The binder covered a largely helical surface of the target, a Crp/Fnr family transcriptional regulator from Pseudomonadota. Nonpolar side chains ran across this surface, with polar and positively charged residues around them. The starting design, a minibinder of 88 residues, lay against it with its first and third helices.

Target sequence: MNPNPISADERRLLKRLRALGPAERETLLAFADFLAARAEPSSRPPAVAREPRPVPRPEQESVVGAIKRLSQSYDMLERDVLLHETSALMSAHVLQGRSAHAVIDELEALFARHYHDYRARIAAQD

Starting binder sequence: NSSSSSSSKRLLKALIKLIIQQLFEIFDAMAEEEEEEEEEEAEAAMAGLSELEREIESEARRGDLSPEQRRNYEQALQILRYVKRELR

Structure prediction before any mutation:
Amino acid sequence: MNPNPISADERRLLKRLRALGPAERETLLAFADFLAARAEPSSRPPAVAREPRPVPRPEQESVVGAIKRLSQSYDMLERDVLLHETSALMSAHVLQGRSAHAVIDELEALFARHYHDYRARIAAQD
Amino acid sequence: NSSSSSSSKRLLKALIKLIIQQLFEIFDAMAEEEEEEEEEEAEAAMAGLSELEREIESEARRGDLSPEQRRNYEQALQILRYVKRELR
């Protein structure tokens, strides 16, 4: 069964896996298991949500500057989940003439919403 | 069976997403580097934006584009040039 929401890297990996013989496939899967075990957090402490770094919002700021500030403050957020909405806001500013101030307010709200979702995911891991 | 308008909107959205993806990569790299390494990484990332600009310019000049597709490439260039200006 091919899951609909798979990334380009996942598609490439599956293609390579299908082309391998059985012994090489087992080796690849063992290496993936090894890497996954290294990536998992320690089981001793519970997972702790990272906090945004406090970065003051300047009085005058470009949309690009706001994206820089927000990405530095919310460094725990997956960029892929932000990508679609950030792209739409950039288009609204550059192509549709929405003010930087209004777009930056929406960027703030966007990052804050995704942070709350991140927090909820961490909290669900009891 | 996609319409040309729907297909053109998907192209523009994909191009803008590539630009924003590059922007996130630049800022993530800058946050992790020391001053000297930061300069080299920032220059490499800016080169990535310039390469993307050249690719979009080449695509915008192809003779097999609809007028809407050409406008979409030009709009993506408008955003990319704005981003490059703001990063200077």
């Amino acid at each position: 069964m091919n899951p609909n929401p798979i990334s380009a890297d996942e598609r490439r990996l599956l293609k390579r896996l299908r082309a391998l013989g059985p012994a090489e496939r087992e080796t690849l899967l063992a290496f993936a298991d090894f890497l996954a075990a290294r990536a998992e957090p320690s089981s001793r402490p519970p997972a702790v949500a990272r906090e945004p770094r406090p970065v003051p919002r300047p009085e005058q700021e470009s949309v690009v500057g706001a994206i820089k500030r927000l990405s530095q403050s919310y460094d725990m957020l997956e960029r892929d989940v932000l990508l679609h909405e950030t792209s739409a806001l950039m288009s609204a500013h550059v192509l549709q003439g929405r003010s930087a101030h209004a777009v930056i307010d929406e960027l703030e709200a966007l990052f804050a919403r995704h942070y709350h979702d991140y927090r909820a995911r961490i909290a669900a891991q009891d | 069976n996609s319409s040309s308008s729907s297909s053109s909107k998907r192209l523009l959205k994909a191009l803008i997403k590539l630009i924003i993806q590059q922007l996130f990569e630049i800022f993530d790299a800058m946050a992790e580097e020391e001053e000297e390494e930061e300069e080299e990484e920032a220059e490499a990332a800016m080169a990535g934006l310039s390469e993307l600009e050249r690719e979009i310019e080449s695509e915008a000049r192809r003779g097999d584009l609809s007028p809407e597709q050409r406008r979409n490439y030009e709009q993506a260039l408008q955003i990319l040039r704005y981003v490059k200006r703001e990063l200077r």

All structures and changes in binding described here were predicted by computer, and none was measured. Each candidate added mutations to the running best, initially the starting design, and was compared with it. Mutated residues always belong to the binder.

## Candidate 1: positions 23 and 79

With Leu23 to Phe in helix 1 and Ile79 to Leu in helix 3, predicted affinity fell sharply. Leu23 had rested against target Val64 and Ile67, and Ile79 against target Ser91, Val94 and Leu95. The candidate could not be placed reliably on the target. Both replacements were nonpolar, so size or shape may have been the problem.

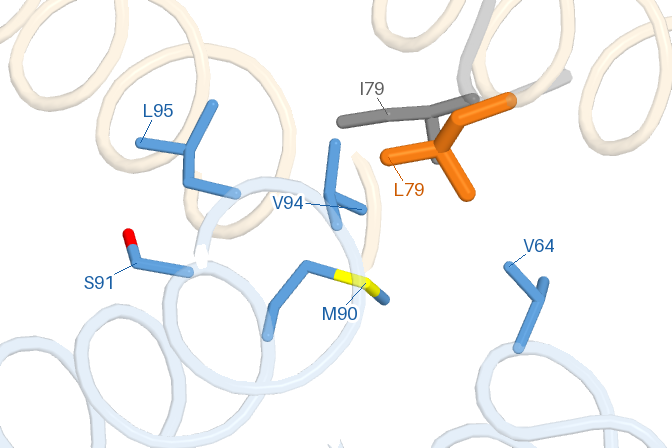
Ile79 to Leu near target Ser91, Val94 and Leu95, with the old side chain gray, the new one orange and target residues blue. Here and below, any dashes link polar atoms that lie close in one sampled model; only those that persist from model to model count as bonds in the text.

## Candidate 2: positions 17 and 78

Lys17 to Ile in helix 1 and Gln78 to Arg in helix 3 left predicted affinity about level. Isoleucine touched target Leu83 and His84, as lysine had. Arginine preserved the hydrogen bond to the target's Val94 backbone and the contact with Leu95, though it no longer packed against Val94. Neither mutation was kept.

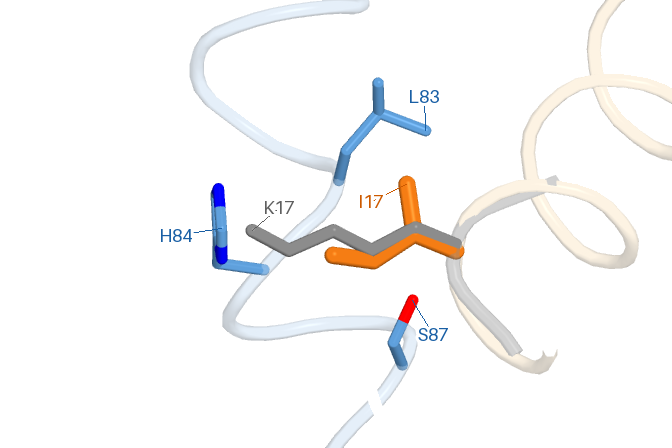
Lys17 to Ile beside target Leu83, His84 and Ser87, with the old binder laid onto the new pose.

## Candidate 3: positions 27 and 79

Phe27 to Met in helix 1, paired with Ile79 to Thr, underperformed badly in silico. No trustworthy complex emerged. The Phe27 ring had covered target Val64, Ile67 and Lys68. Methionine is more flexible, and threonine brings a hydroxyl to a mostly nonpolar site; either could have been responsible.

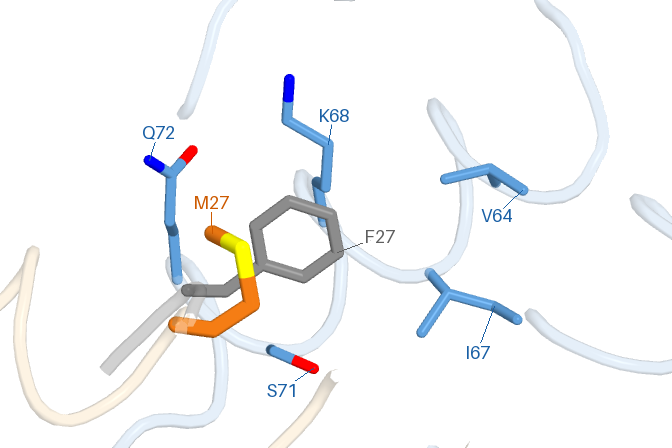
Phe27 to Met near target Val64, Ile67 and Lys68.

## Candidate 4: positions 18 and 83

Predicted affinity rose with Leu18 to Arg in helix 1 and Val83 to Ile in helix 3. Position 18 had no lasting target contact in either form. Ile83 still met target Met90, while binder Leu23 lost touch with target Val64. The larger isoleucine may have fitted more snugly, and arginine may have suited a position outside the interface. Both entered the running best.

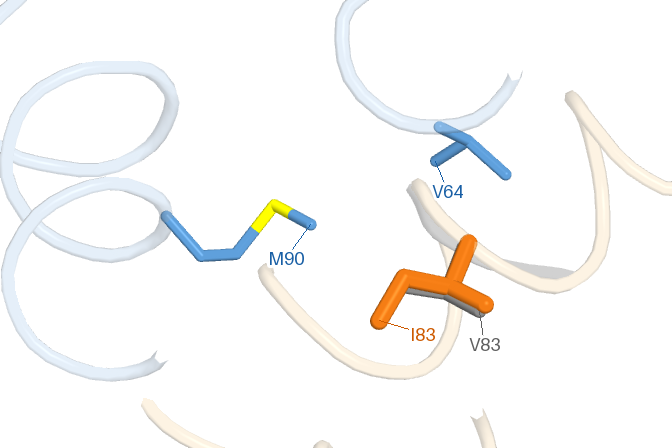
Val83 to Ile beside target Val64 and Met90.

## Candidate 5: positions 17 and 30

Lys17 to Ile and Met30 to Tyr, both in helix 1, outperformed the running best in silico. Ile17 retained target Leu83 and His84 as neighbors, and binder Gln21 gained contact with that leucine. Met30 had grazed target Lys68, whereas tyrosine held no persistent contact. Closer nonpolar packing around Leu83 might have helped, but Ile17 had brought no gain in candidate 2's pairing. Both mutations were carried forward.

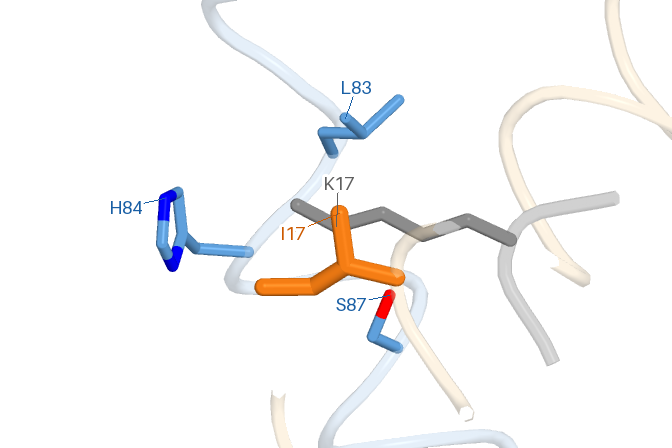
Lys17 to Ile alongside target Leu83, His84 and Ser87.

## Candidate 6: positions 16 and 35

Combining Ile16 to Val and Glu35 to Arg in helix 1 lowered predicted affinity. The smaller valine still reached target Ser87, and neither residue at 35 engaged the target steadily. Binder Glu86 stopped packing against target Ser62. These small differences left the decline unexplained.

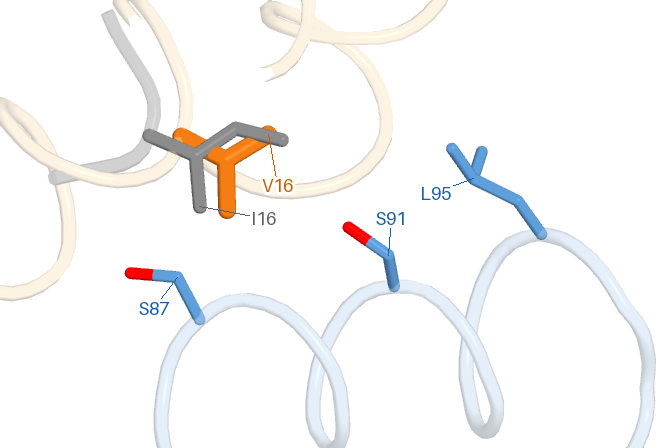
Ile16 to Val near target Ser87, Ser91 and Leu95.

## Candidate 7: positions 21 and 35

The helix 1 pair Gln21 to Arg and Glu35 to Arg underperformed in silico. Arg21 kept glutamine's contact with target Leu83, and Arg35 found no regular partner. Binder Glu37 gained a salt bridge to target Lys15, while Glu86 again lost its packing. Added positive charge may have been unwelcome near the target's arginines and lysines.

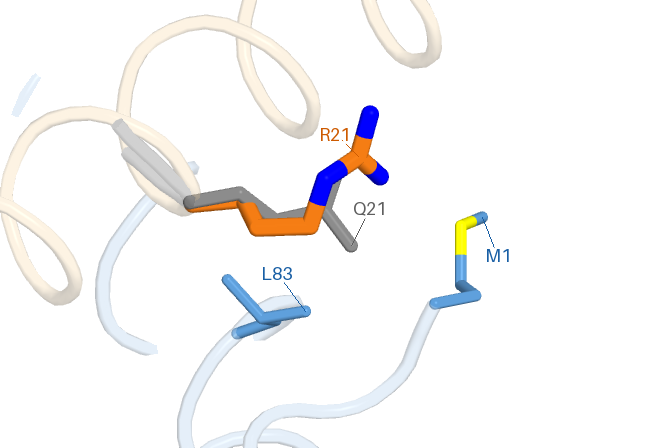
Gln21 to Arg with target Met1 and Leu83.

## Candidate 8: positions 30 and 35

Tyr30 to Glu with Glu35 to Arg produced a steep fall in predicted affinity. Glu30 formed a new salt bridge to target Lys68, but Arg35 came near target Arg53, a like charge. Binder Lys13 and Phe27 picked up contacts with target His84 and Val64, respectively. Repulsion or the loss of tyrosine may have outweighed these additions.

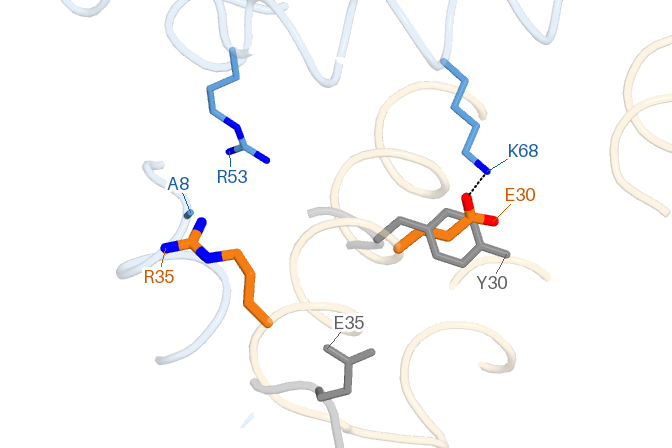
Tyr30 to Glu and Glu35 to Arg with target Ala8, Arg53 and Lys68.

## Candidate 9: positions 27 and 28

Predicted affinity dropped after Phe27 to Tyr and Asp28 to Asn in helix 1. Tyrosine stayed against target Ile67 and Lys68 and added a hydrogen bond to the Val64 backbone. Asp28 had formed salt bridges with target Arg11 and Arg79, whereas neutral asparagine merely brushed Arg79. Losing that attraction was a plausible cost, though tyrosine could also have contributed.

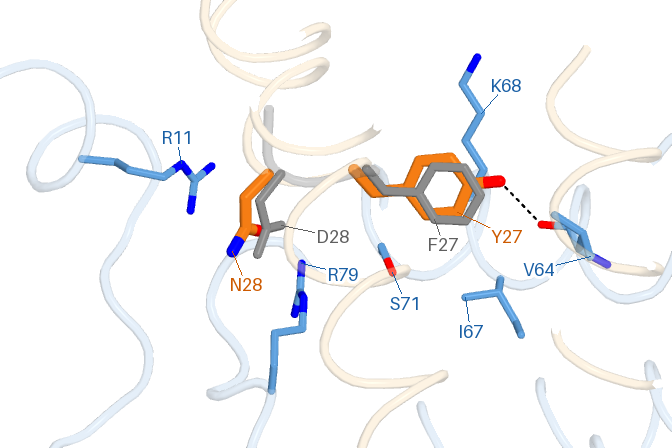
Phe27 to Tyr and Asp28 to Asn among target Arg11, Val64, Ile67, Lys68 and Arg79.

## Candidate 10: positions 21, 35 and 36

Gln21 to Arg, Glu35 to Arg and Glu36 to Thr, all in helix 1, underperformed by a wide margin in silico. Arg21 gained a salt bridge to target Asp80, while positions 35 and 36 remained without stable partners. Target Val64 gained binder Phe27 but lost Ile83 and Leu87. The further removal of negative charge and looser helix 3 packing may both have mattered.

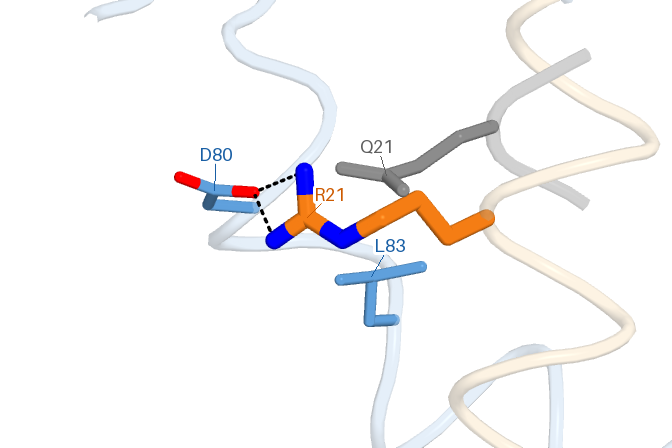
Gln21 to Arg beside target Asp80 and Leu83.

## Candidate 11: positions 16 and 27

Ile16 to Leu and Phe27 to Leu made little difference to predicted affinity. Leu16 only skimmed target Ser87 and Ser91, while Leu27 maintained the contacts with target Ile67 and Lys68. An aromatic ring thus seemed dispensable at 27. The running best stayed unchanged.

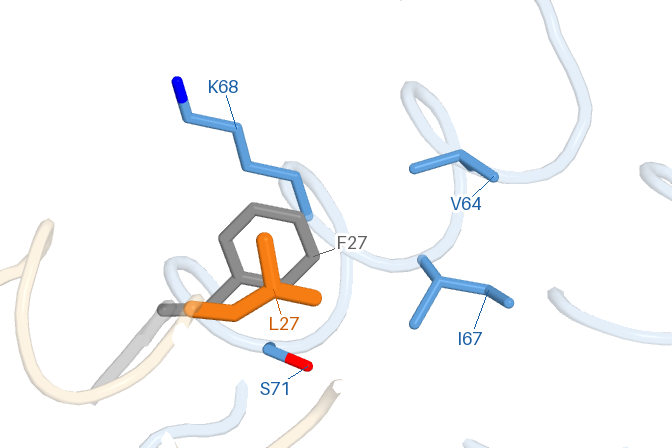
Phe27 to Leu near target Val64, Ile67 and Lys68.

## Candidate 12: positions 23, 28 and 75

Leu23 to His and Asp28 to Pro in helix 1, with Gln75 to Arg in helix 3, sent predicted affinity far down. The binder's placement became uncertain. The original residues had met target Ile67, Arg11 and Arg79, and Leu95, respectively. Histidine brought polarity to a nonpolar contact, while proline removed a charge and could have disrupted the helix.

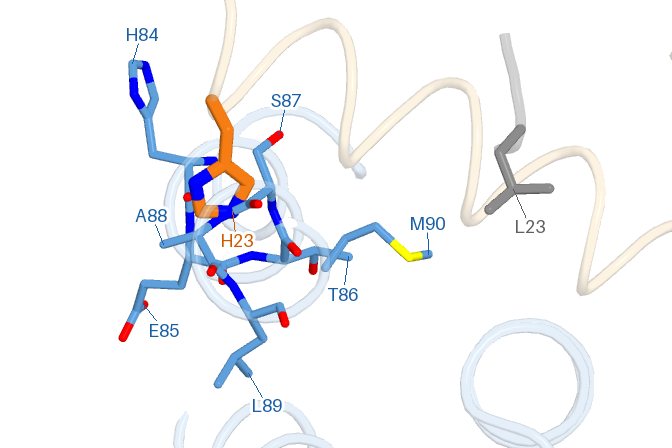
Leu23 to His, with the variant laid onto the earlier design's pose, near target Thr86, Ser87 and Met90.

## Candidate 13: positions 20 and 27

In silico, Ile20 to Val and Phe27 to Tyr in helix 1 underperformed heavily. Valine kept target Leu83, Thr86 and Ser87 but no longer reached Met90. Target Val64 met binder Tyr27 and Leu23 while losing Ile83 and Leu87. Shortening position 20 may have left a central gap, although Tyr27 had also appeared in an earlier decline.

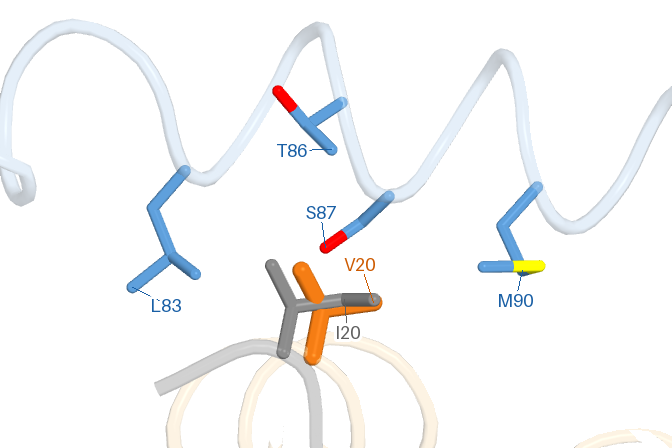
Ile20 to Val among target Leu83, Thr86, Ser87 and Met90.

## Candidate 14: positions 23, 27 and 79

A large fall in predicted affinity followed Leu23 to Ile, Phe27 to Asp and Ile79 to Leu. The modelling settled on no dependable arrangement. Aspartate put a charge where the ring had covered target Ile67, probably an unfavorable exchange. The other mutations shifted side-chain branching beside target Ile67 and Val94, so blame could not be assigned.

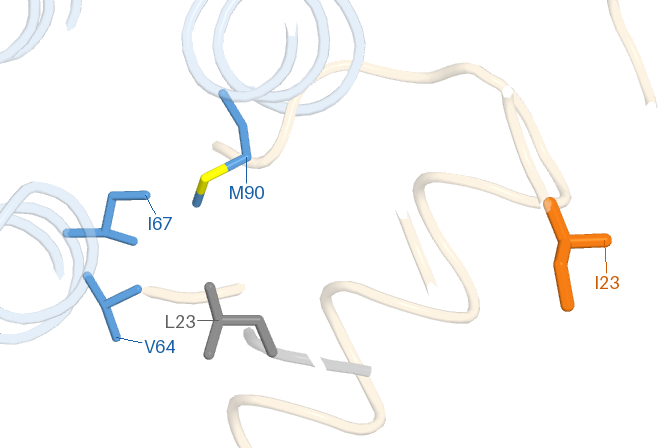
Leu23 to Ile, with the variant laid onto the earlier design's pose, near target Val64, Ile67 and Met90.

## Candidate 15: positions 32 and 34

Glu32 to Ile and Glu34 to Gln, late in helix 1, reduced predicted affinity. Glu32 had leaned on target Arg11, and Glu34 had formed a salt bridge with target Arg12. Neither neutral replacement held a contact, suggesting that acidic residues suited this basic patch.

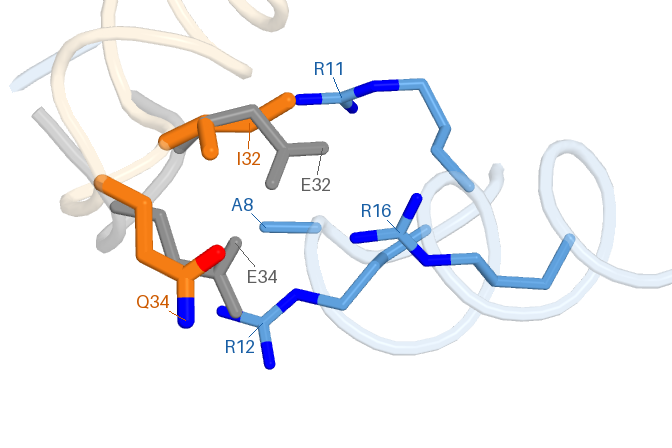
Glu32 to Ile and Glu34 to Gln near target Arg11, Arg12 and Arg16.

## Candidate 16: positions 79, 83 and 87

Three helix 3 mutations, Ile79 to Phe, Ile83 to His and Leu87 to Gln, underperformed severely in silico. No credible bound structure was obtained. The original side chains had formed a nonpolar strip against target Val64, Met90, Val94 and Leu95. Extra bulk at one end and polarity along the rest probably spoiled that fit.

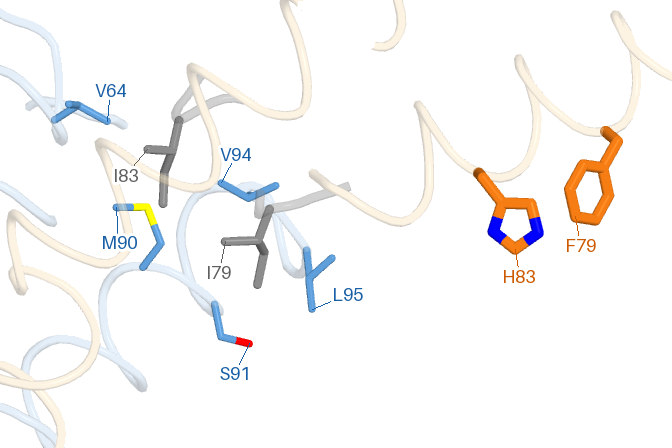
Ile79 to Phe and Ile83 to His, with the variant laid onto the earlier design's pose, near target Val64, Met90, Val94 and Leu95.

## Candidate 17: positions 16, 37 and 79

Ile16 to Val, Glu37 to Gly in a loop, and Ile79 to Val raised predicted affinity. Val16 stayed on target Ser87, and glycine gave up a faint contact with target Lys15. Val79 kept target Val94 and Leu95 but released Ser91. A smaller nonpolar residue there, or a more flexible loop, may have eased the fit. Glu86 lost its packing against target Ser62 here too, making that loss a weak explanation for earlier declines. All three mutations joined the running best.

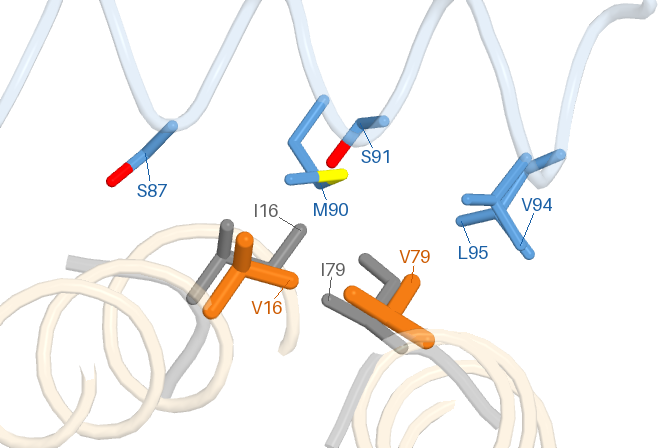
Ile79 to Val and Ile16 to Val with target Ser87, Ser91, Val94 and Leu95.

## Candidate 18: positions 32 and 36

Predicted affinity held roughly steady with Glu32 to Val and Glu36 to Ile. Val32 exchanged light contacts with target Arg12 and Lys15 for one with Leu14. Ile36 packed against target Arg11 in place of a salt bridge to Arg12, so that bridge appeared replaceable. Neither mutation was retained.

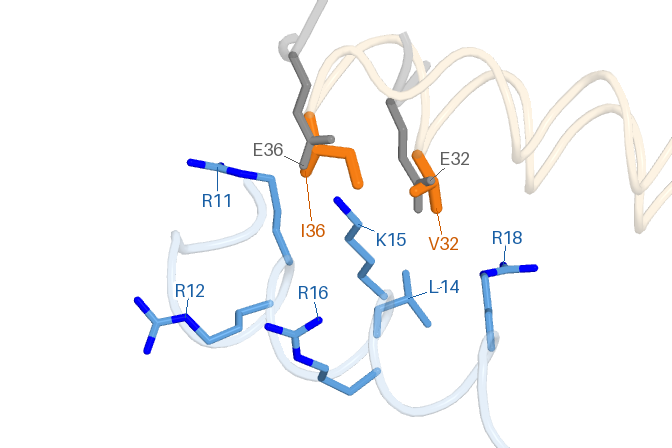
Glu36 to Ile and Glu32 to Val near target Arg11, Arg12, Leu14 and Lys15.

## Candidate 19: positions 32 and 86

Glu32 to Asp and, in helix 3, Glu86 to Asp matched the running best in silico. Asp32 formed a salt bridge with target Lys15. Asp86 preserved the hydrogen bond to target Ser62 and the packing against Val64, which binder Ile83 also regained. The shorter acids seemed adequate but were not adopted.

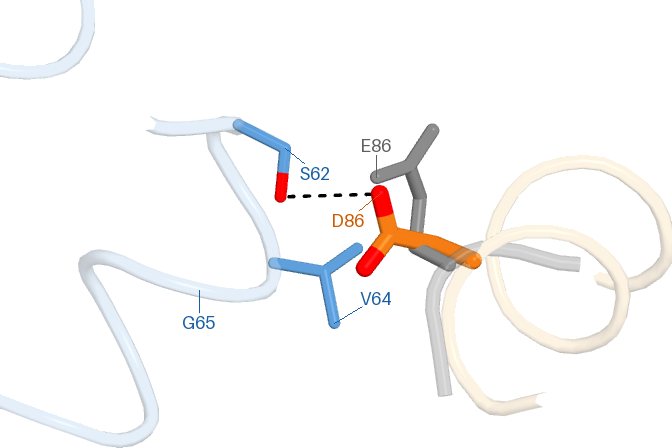
Glu86 to Asp beside target Ser62, Val64 and Gly65.

## The final design and the target's preferences

Candidate 17 was the best overall, far outperforming the start in silico with a confidently modelled interface. It carried Ile16 to Val, Lys17 to Ile, Leu18 to Arg, Met30 to Tyr, Glu37 to Gly, Ile79 to Val and Val83 to Ile.

Final binder sequence: NSSSSSSSKRLLKALVIRIIQQLFEIFDAYAEEEEEGEEEEAEAAMAGLSELEREIESEARRGDLSPEQRRNYEQALQVLRYIKRELR

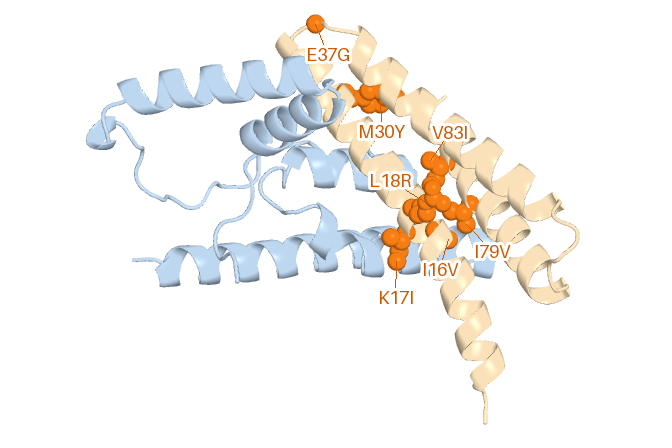
The final complex, with the target pale blue, the binder pale orange and side chains that differ from the start as orange spheres.

The predictions favored a closely fitted nonpolar center, although no mutation was tested alone. On binder helix 1, this meant isoleucine at 20 reaching target Met90, leucine at 23 against target Ile67, and phenylalanine or leucine at 27. The never-mutated Phe24 covered target Arg79, Leu82, Leu83 and Thr86, while Val16 and Ile17 met target Ser87 and His84.

On helix 3, the predictions favored compact, branched nonpolar residues: valine at 79 against target Val94 and Leu95, and isoleucine at 83 against target Met90. Tyr82, also never mutated, packed between them and hydrogen-bonded to target His93.

Around the edge, the predictions favored acids: Asp28 facing target Arg79, glutamate or aspartate at 86 facing target Ser62, and an acidic stretch near target Arg12 and Lys15. They counseled against polar or bulkier replacements in the center, shortening Ile20, proline at 28, and arginine at 35, which appeared only in candidates whose predicted affinity fell. An added salt bridge or hydrogen bond was no guarantee of a predicted gain.